# A nanobody on the helices of a BamD-like domain

The surface in question was a largely helical face of an outer membrane lipoprotein BamD-like domain-containing protein from Planctomycetota. It mixed aromatic and aliphatic side chains with a few lysines, and the binder modelled against it was a nanobody. Every structure and binding outcome here was predicted by computer, not measured.

Target sequence: MVLEKHDYKTSSTKLKSVVDKYPKSGIAPEAQYWLGVSEYKATHNVDALLNAWRKIMNDYPNSIWADKVSFAF

Starting nanobody: QVQLVESGGGLVQVGGSLRLSCVVSGSDFSLYFVGWYRQAPGKRREMVADIISSDRIEYAGSVKGRFTISRDNAKKTSYLQMNNVKPEDTGVYYCRLIRRGDYWGQGTQVTVSS

This is the structural model for those sequences.
């Protein structure tokens, strides 16, 4: 799945579906990252962002996406 | 101890420009998640501009094309350049940092007058 700037505006539902259905896929960490961004843009609630990104740290600790969000933790 | 200090607020005429600065102290780290928020009288605090990660910048629709957020990691400073200001830009402007915590500055008043 190609995640472009416009795709995260599409729906957090689509991004959540990717993570739920394909949690071991190579794209799952990236999908979880953009899910966090999408939830933040919808609510401007930093807890929504951090909750989504903490799942990256927990479920995909060796991914480059974990490195990208580690500053928050 | 992380502290955020805003400066650059004040009185500005409609159509004018103003540059806000937010200096972060008490940390050696780069600024990854920095933002500017504002609160007008009688309204909720709203996002104006964010740098969400090393490479993503977002703007509120009402300021897009007029305001620019930037940062200087060496100086630990975030900037909000406000151009073509309008009366609705009046309010208290707060900088925000996410860095192992959620930190806010004290706010700086911006007043747009005709």
């Amino acid at each position: 799945m190609v995640l472009e700037k416009h795709d995260y505006k599409t729906s957090s539902t689509k991004l959540k579906s990717v993570v739920d259905k394909y949690p071991k896929s190579g794209i799952a960490p990236e999908a979880q990252y953009w899910l966090g961004v999408s939830e933040y843009k919808a609510t401007h609630n930093v807890d929504a962002l951090l909750n989504a990104w903490r799942k990256i740290m927990n479920d995909y600790p060796n991914s480059i996406w974990a490195d990208k969000v580690s500053f928050a933790f | 101890q992380v502290q955020l200090v805003e400066s650059g607020g004040g009185l500005v005429q409609v159509g004018g420009s103003l540059r806000l600065s937010c200096v972060v102290s008490g940390s050696d780290f780069s600024l990854y998640f920095v933002g500017w928020y504002r609160q007008a009288p009688g309204k909720r605090r709203e996002m104006v501009a964010d740098i969400i990660s090393s490479d993503r910048i977002e703007y509120a629709g009402s300021v897009k094309g007029r305001f620019t957020i930037s940062r200087d990691n060496a100086k630990k400073t975030s900037y909000l350049q406000m151009n073509n200001v309008k009366p609705e830009d009046t309010g208290v402007y707060y900088c925000r940092l996410i860095r192992r915590g959620d930190y806010w500055g004290q706010g700086t008043q911006v007043t747009v007058s005709s």

Residues are numbered sequentially along each chain, not by an antibody scheme. Mutations always refer to the nanobody. Each candidate was built from, and compared with, the template: the best design up to that point.

## Positions across the CDR loops

The first candidate carried R100L in CDR3, and its predicted grip on the target was looser than before. The mutation traded a positive charge for a hydrophobic side chain, but neither this candidate nor the starting design could be placed reliably on the target, so no contact could explain the loss.

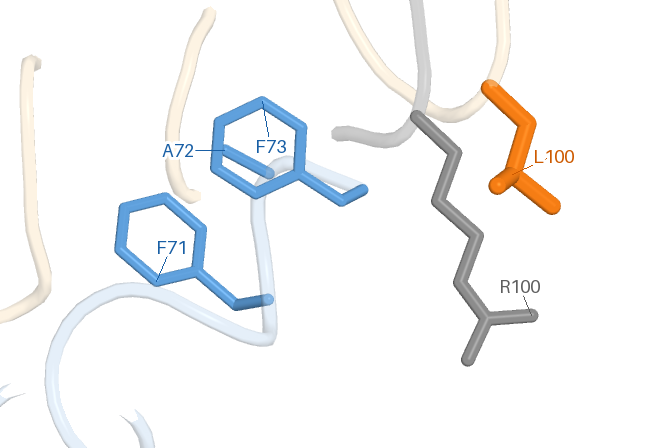
R100L near target F71, A72 and F73, with the old side chain gray, the new one orange and target residues blue, as in all close-ups. These views use one predicted model apiece and draw its polar contacts as dashes; a bond that most other predictions lack is treated as absent in the text.

The computed affinity of S54N/R100E trailed that of the template. This pair put an amide in CDR2 and reversed the charge at position 100. The binding mode remained uncertain, and the two effects could not be separated.

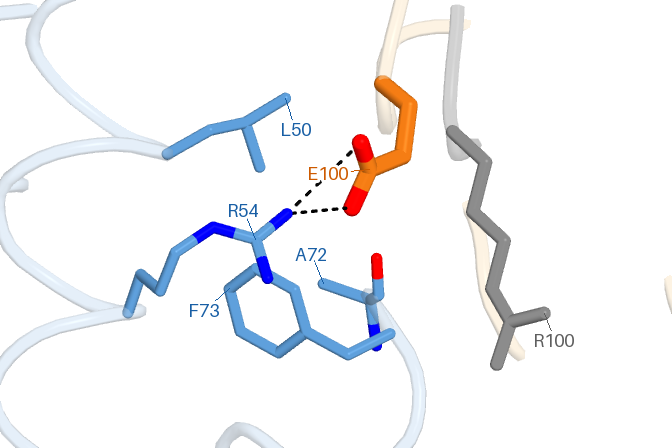
R100E near target L50, R54, A72 and F73, with the old binder laid onto the new pose.

Next came F33Y in CDR1, and the modelled outcome was a decline. It added only a hydroxyl to the ring, and again there was no trustworthy placement to interpret.

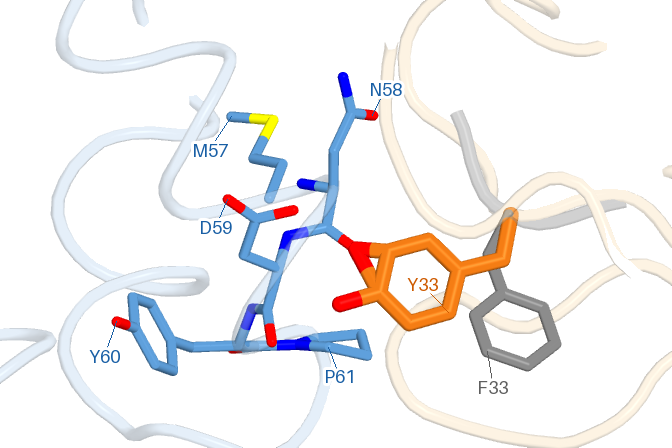
F33Y near target M57, N58, D59, Y60 and P61, with the old binder laid onto the new pose.

The Y32N candidate was expected to bind far more tightly, and it became the template. The nanobody now had a well-defined position, with its N32 resting against target F71. Perhaps the smaller side chain let CDR1 settle beside that ring, although this contact alone hardly explained so large a gain.

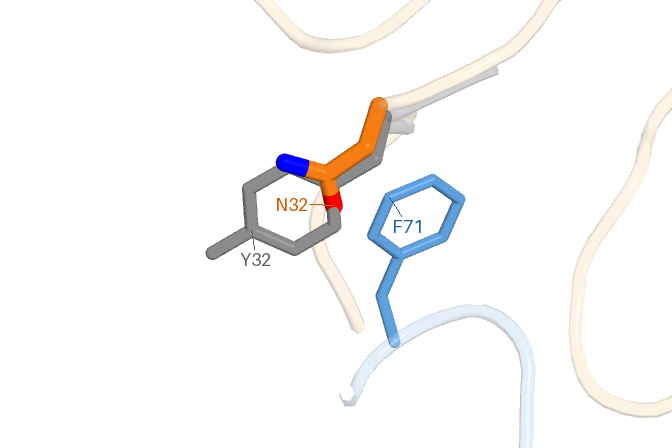
Y32N beside target F71.

## CDR2 and the target's aromatic side chains

With I52D/R100L, the predicted grip loosened. The nanobody's I52 had lain against target Y40, K41 and W53, whereas aspartate met W34 in a shifted pose. L100 still touched target F73, but the backbone hydrogen bond from R100 to target A72 was gone.

The nanobody's D50 also left target Y40 for a salt bridge with K41, and its D55 lost a salt bridge with target K68. A charge among aromatic rings was a plausible problem, but R100L could have contributed too.

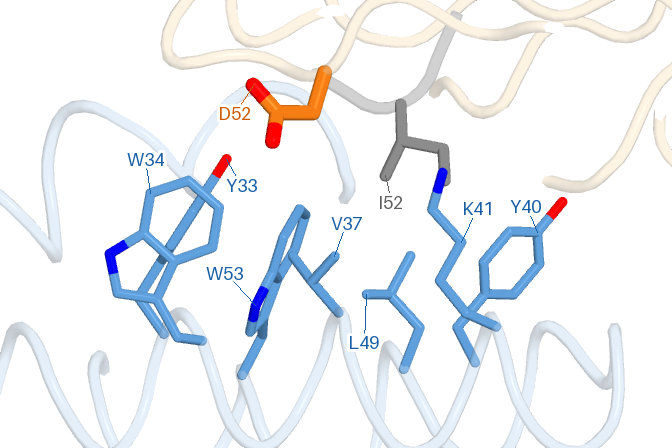
I52D among target Y33, W34, V37, Y40, K41, L49 and W53.

The modelled affinity of S53L/R99Q roughly equalled the template's, so the template stayed. Serine had hydrogen-bonded to target Y33; leucine gave up that bond but kept the contact and reached target K68 and F71. At position 99, glutamine only grazed target F71, as arginine had.

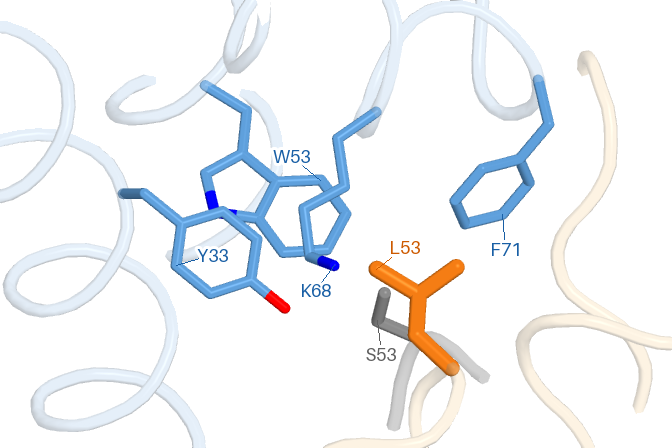
S53L with target Y33, W53, K68 and F71.

F33M/R56Y followed, with essentially no change in predicted binding. Methionine kept the phenylalanine's contacts with target L49 and F71 but lost Y40. Where R56 had leaned on target W34, tyrosine also reached Y8, V37 and K41, hydrogen-bonding to the lysine. Elsewhere, the nanobody's R96 gained hydrogen bonds while its R100 let go of target A72 and F73, so gains and losses may have cancelled.

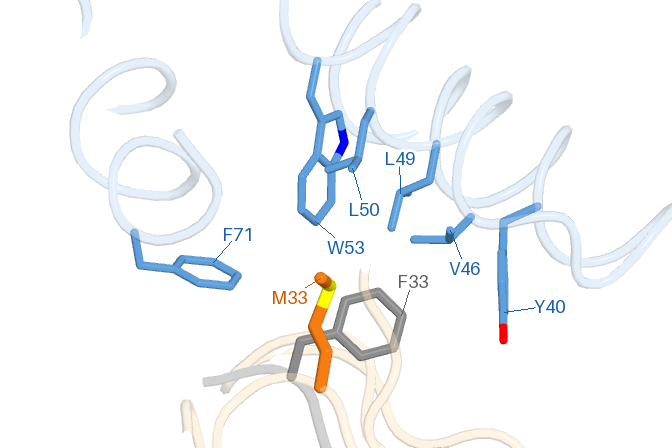
F33M with target Y40, V46, L49, L50, W53 and F71.

S53L alone was expected to bind about as well as the template, and was not kept. Leucine again lay against target Y33, K68 and F71, and the wider contact apparently just paid for the serine's lost hydrogen bond.

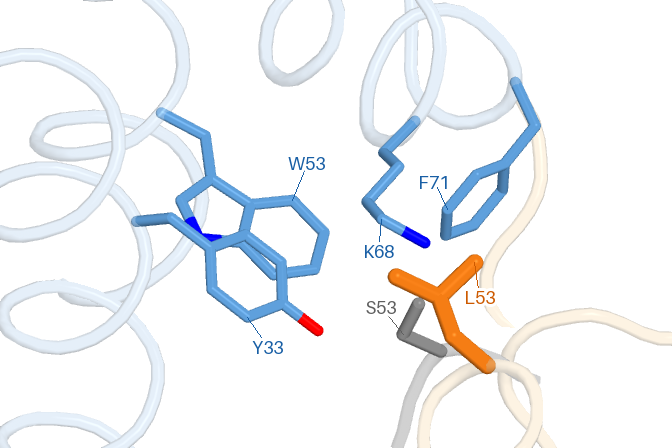
S53L on its own, with target Y33, W53, K68 and F71.

The predicted grip of S53L/S54D/R56Y was far tighter than before, and all three mutations entered the template. L53 made the same contacts as earlier, while position 54 had no lasting partner as either serine or aspartate. Y56 left the arginine's place against target W34 and lay along V37, Y40 and K41. Between them, the nanobody's D55 gained a hydrogen bond to target Y33.

S53L had been neutral alone, and R56Y neutral alongside F33M. The gain may therefore have come from the CDR2 residues working together, but it could not be assigned to any one of them.

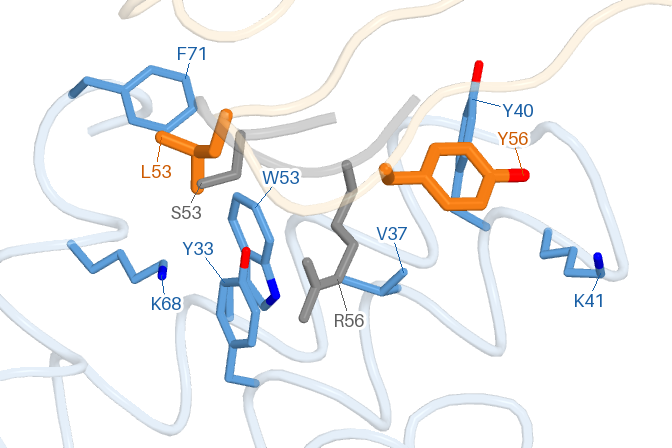
S53L and R56Y with target Y33, V37, Y40, K41, W53, K68 and F71.

## Around target F71 and Y40

The computed affinity of the reversion N32Y fell short of the template's. Both residues touched target F71, so the contacts did not explain the difference. Still, asparagine had now been favored over tyrosine in two different backgrounds.

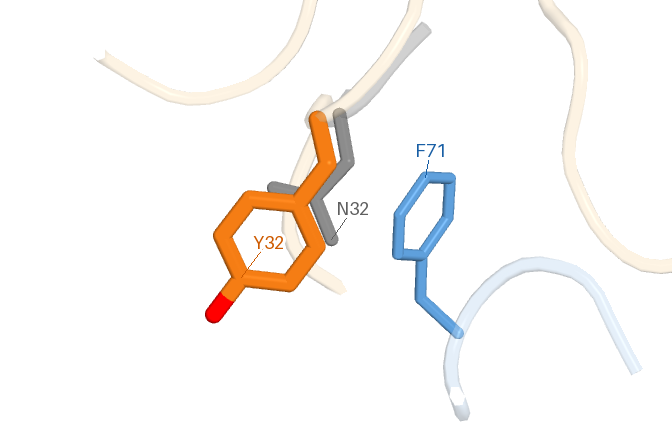
N32Y beside target F71.

Y56I/R99T brought a predicted improvement and became the template. Isoleucine kept the tyrosine's contacts with target V37 and Y40 but released K41, which the nanobody's E58 picked up. T99 only brushed target F71, like the arginine before it.

Nearby, the nanobody's I52 reached target L49 and its L53 reached target W53. A compact side chain at position 56 may have let CDR2 sit more snugly, though R99T could not be ruled out as the cause.

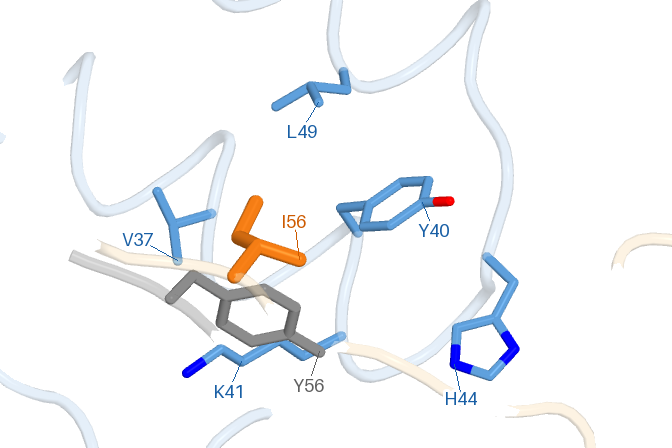
Y56I with target V37, Y40, K41, H44 and L49.

The I52T/D54N candidate was expected to bind far less tightly. I52 had nestled against target Y40, L49 and W53, but the smaller, more polar threonine held none of them. N54 just skimmed target Y33, where aspartate had had no steady partner, and the nanobody's D55 lost its hold on target Y33 and W34.

Both candidates that made position 52 polar had now fared worse. That suggested a need for a hydrophobic residue there, although each carried a second mutation.

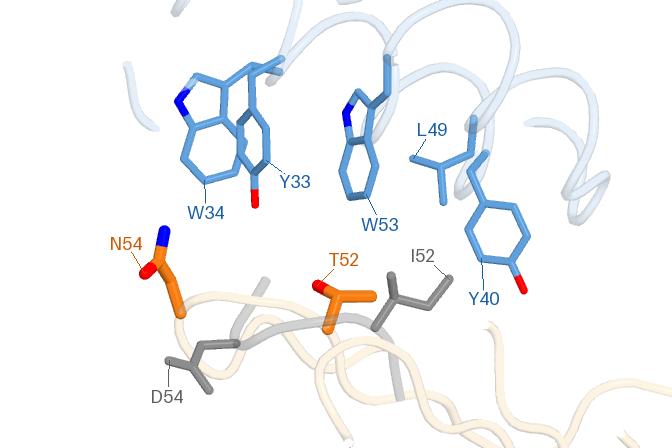
I52T and D54N with target Y33, W34, Y40, L49 and W53.

## Along CDR2 toward target K68 and H44

D55A gave a looser modelled grip. The aspartate had formed a salt bridge with target K68, a hydrogen bond with Y33 and a backbone hydrogen bond with K41, and had rested against Y33 and W34. Alanine made no sustained contact. A new salt bridge between the nanobody's E58 and target K41 evidently did not compensate, which argued for a carboxylate at position 55.

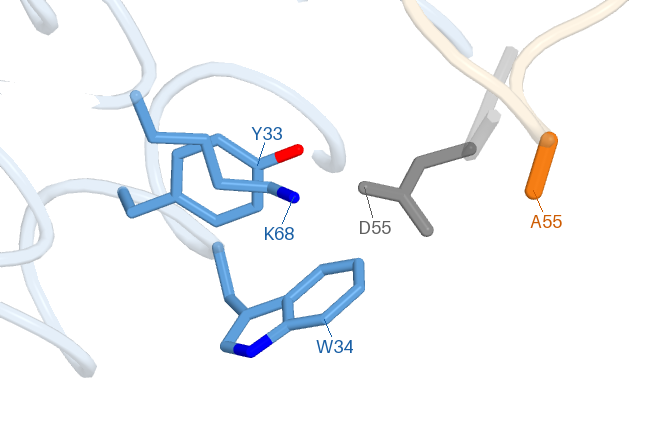
D55A with target Y33, W34 and K68.

The predicted affinity of Y59L was about level with the template's, and the tyrosine stayed. Either side chain made only glancing contact with target H44, so the ring seemed to add little to the interface.

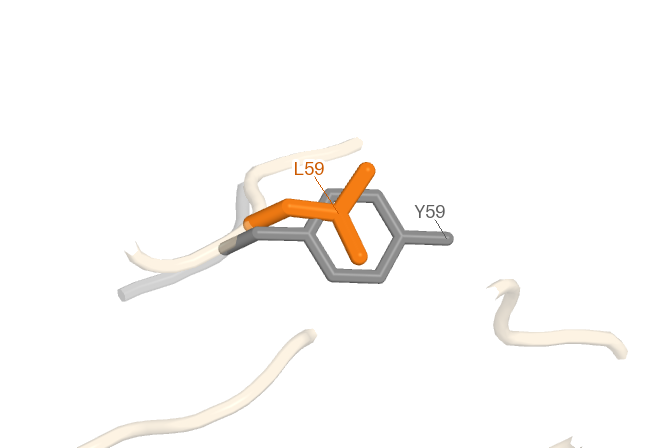
Y59L, with no target residue close enough to be drawn.

For L53S/Y59P, the computed outcome was a steep decline. Leucine had spanned target Y33, W53, K68 and F71, whereas serine only grazed Y33 and K68. Proline lost the tyrosine's faint contact with target H44.

Losing the leucine's hydrophobic surface was a plausible cause, but serine and leucine had been interchangeable in an earlier template. Proline could also have strained the backbone, so the cause remained unresolved.

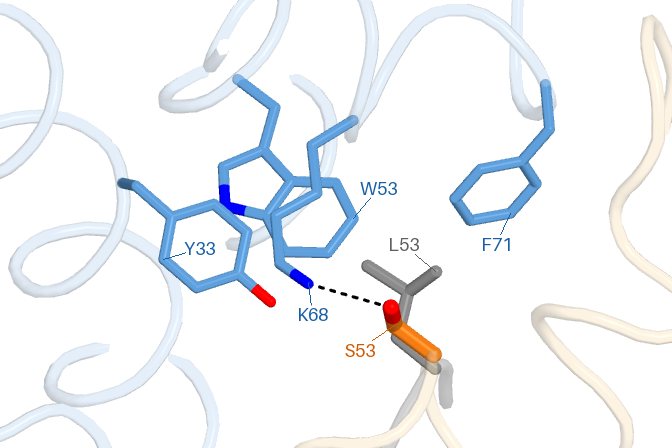
L53S with target Y33, W53, K68 and F71.

## The patch around target V46

The F33H candidate was expected to bind less tightly than the template. Phenylalanine had sat against target V46, L49 and F71, and histidine lost L49. The nanobody's T99 gained a hydrogen bond to the backbone of target F71, but its R96 and I98 slipped off target V46 and A72, respectively. The more polar ring probably suited this greasy patch poorly.

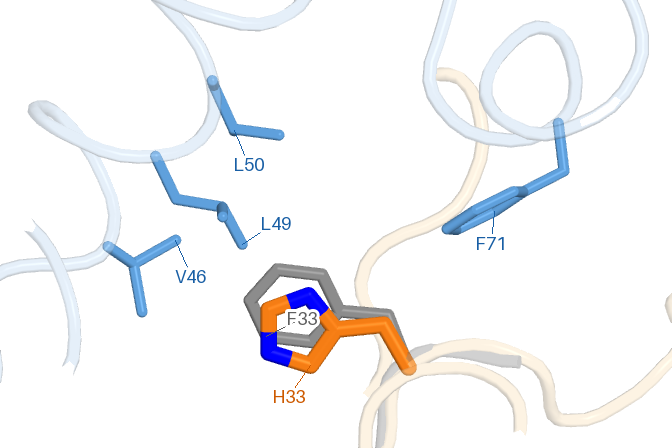
F33H with target V46, L49, L50 and F71.

With R96F in CDR3, the predicted grip was looser than before. Arginine had lain against target V46, while phenylalanine only brushed Y40. The nanobody's Y37 gained hydrogen bonds to target Y40 and the H44 backbone, but its F33, I52 and L53 lost target V46, L49 and W53, respectively. The rigid ring may have disturbed the fit of the hydrophobic centre.

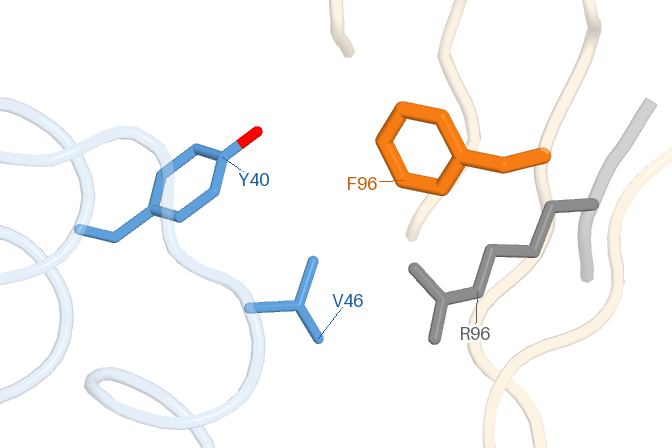
R96F with target Y40 and V46.

## The whole interface

The best design overall was the template established by Y56I/R99T. It differed from the start by Y32N/S53L/S54D/R56I/R99T, had a confidently modelled interface and was predicted to bind far better.

Final nanobody: QVQLVESGGGLVQVGGSLRLSCVVSGSDFSLNFVGWYRQAPGKRREMVADIILDDIIEYAGSVKGRFTISRDNAKKTSYLQMNNVKPEDTGVYYCRLITRGDYWGQGTQVTVSS

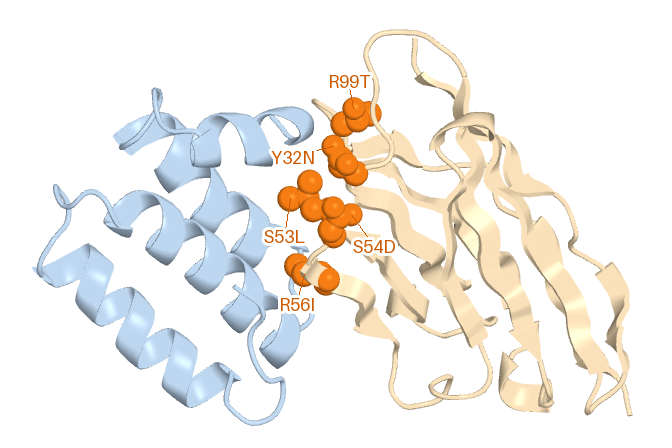
The final complex, with the target pale blue, the nanobody pale orange and the side chains that differ from the start as orange spheres.

The predictions favored a hydrophobic centre on the nanobody: F33 against target V46, L49 and F71, I52 against Y40, L49 and W53, and L53 among Y33, W53, K68 and F71. The nanobody's I56 extended that surface over target V37 and Y40, and its I98 covered L50 and A72. Beside target F71, asparagine was preferred to tyrosine at position 32.

Around this centre, the favored design placed acidic residues where they had partners. Its D55 paired with target K68 and Y33, while its D50 and E58 hydrogen-bonded to target Y40 and H44, respectively. It also kept R96 against target V46 and R100 against F73, with the R100 backbone bonded to that of F71. Positions 54, 59 and 99 made little direct contact, and position 59 tolerated leucine.

The predictions argued against more polar rings at position 33, tyrosine at 32, alanine at 55, phenylalanine at 96 and leucine at 100. With less certainty, because these mutations came in pairs, they also discouraged polar residues at 52, glutamate at 100, and serine at 53 combined with proline at 59.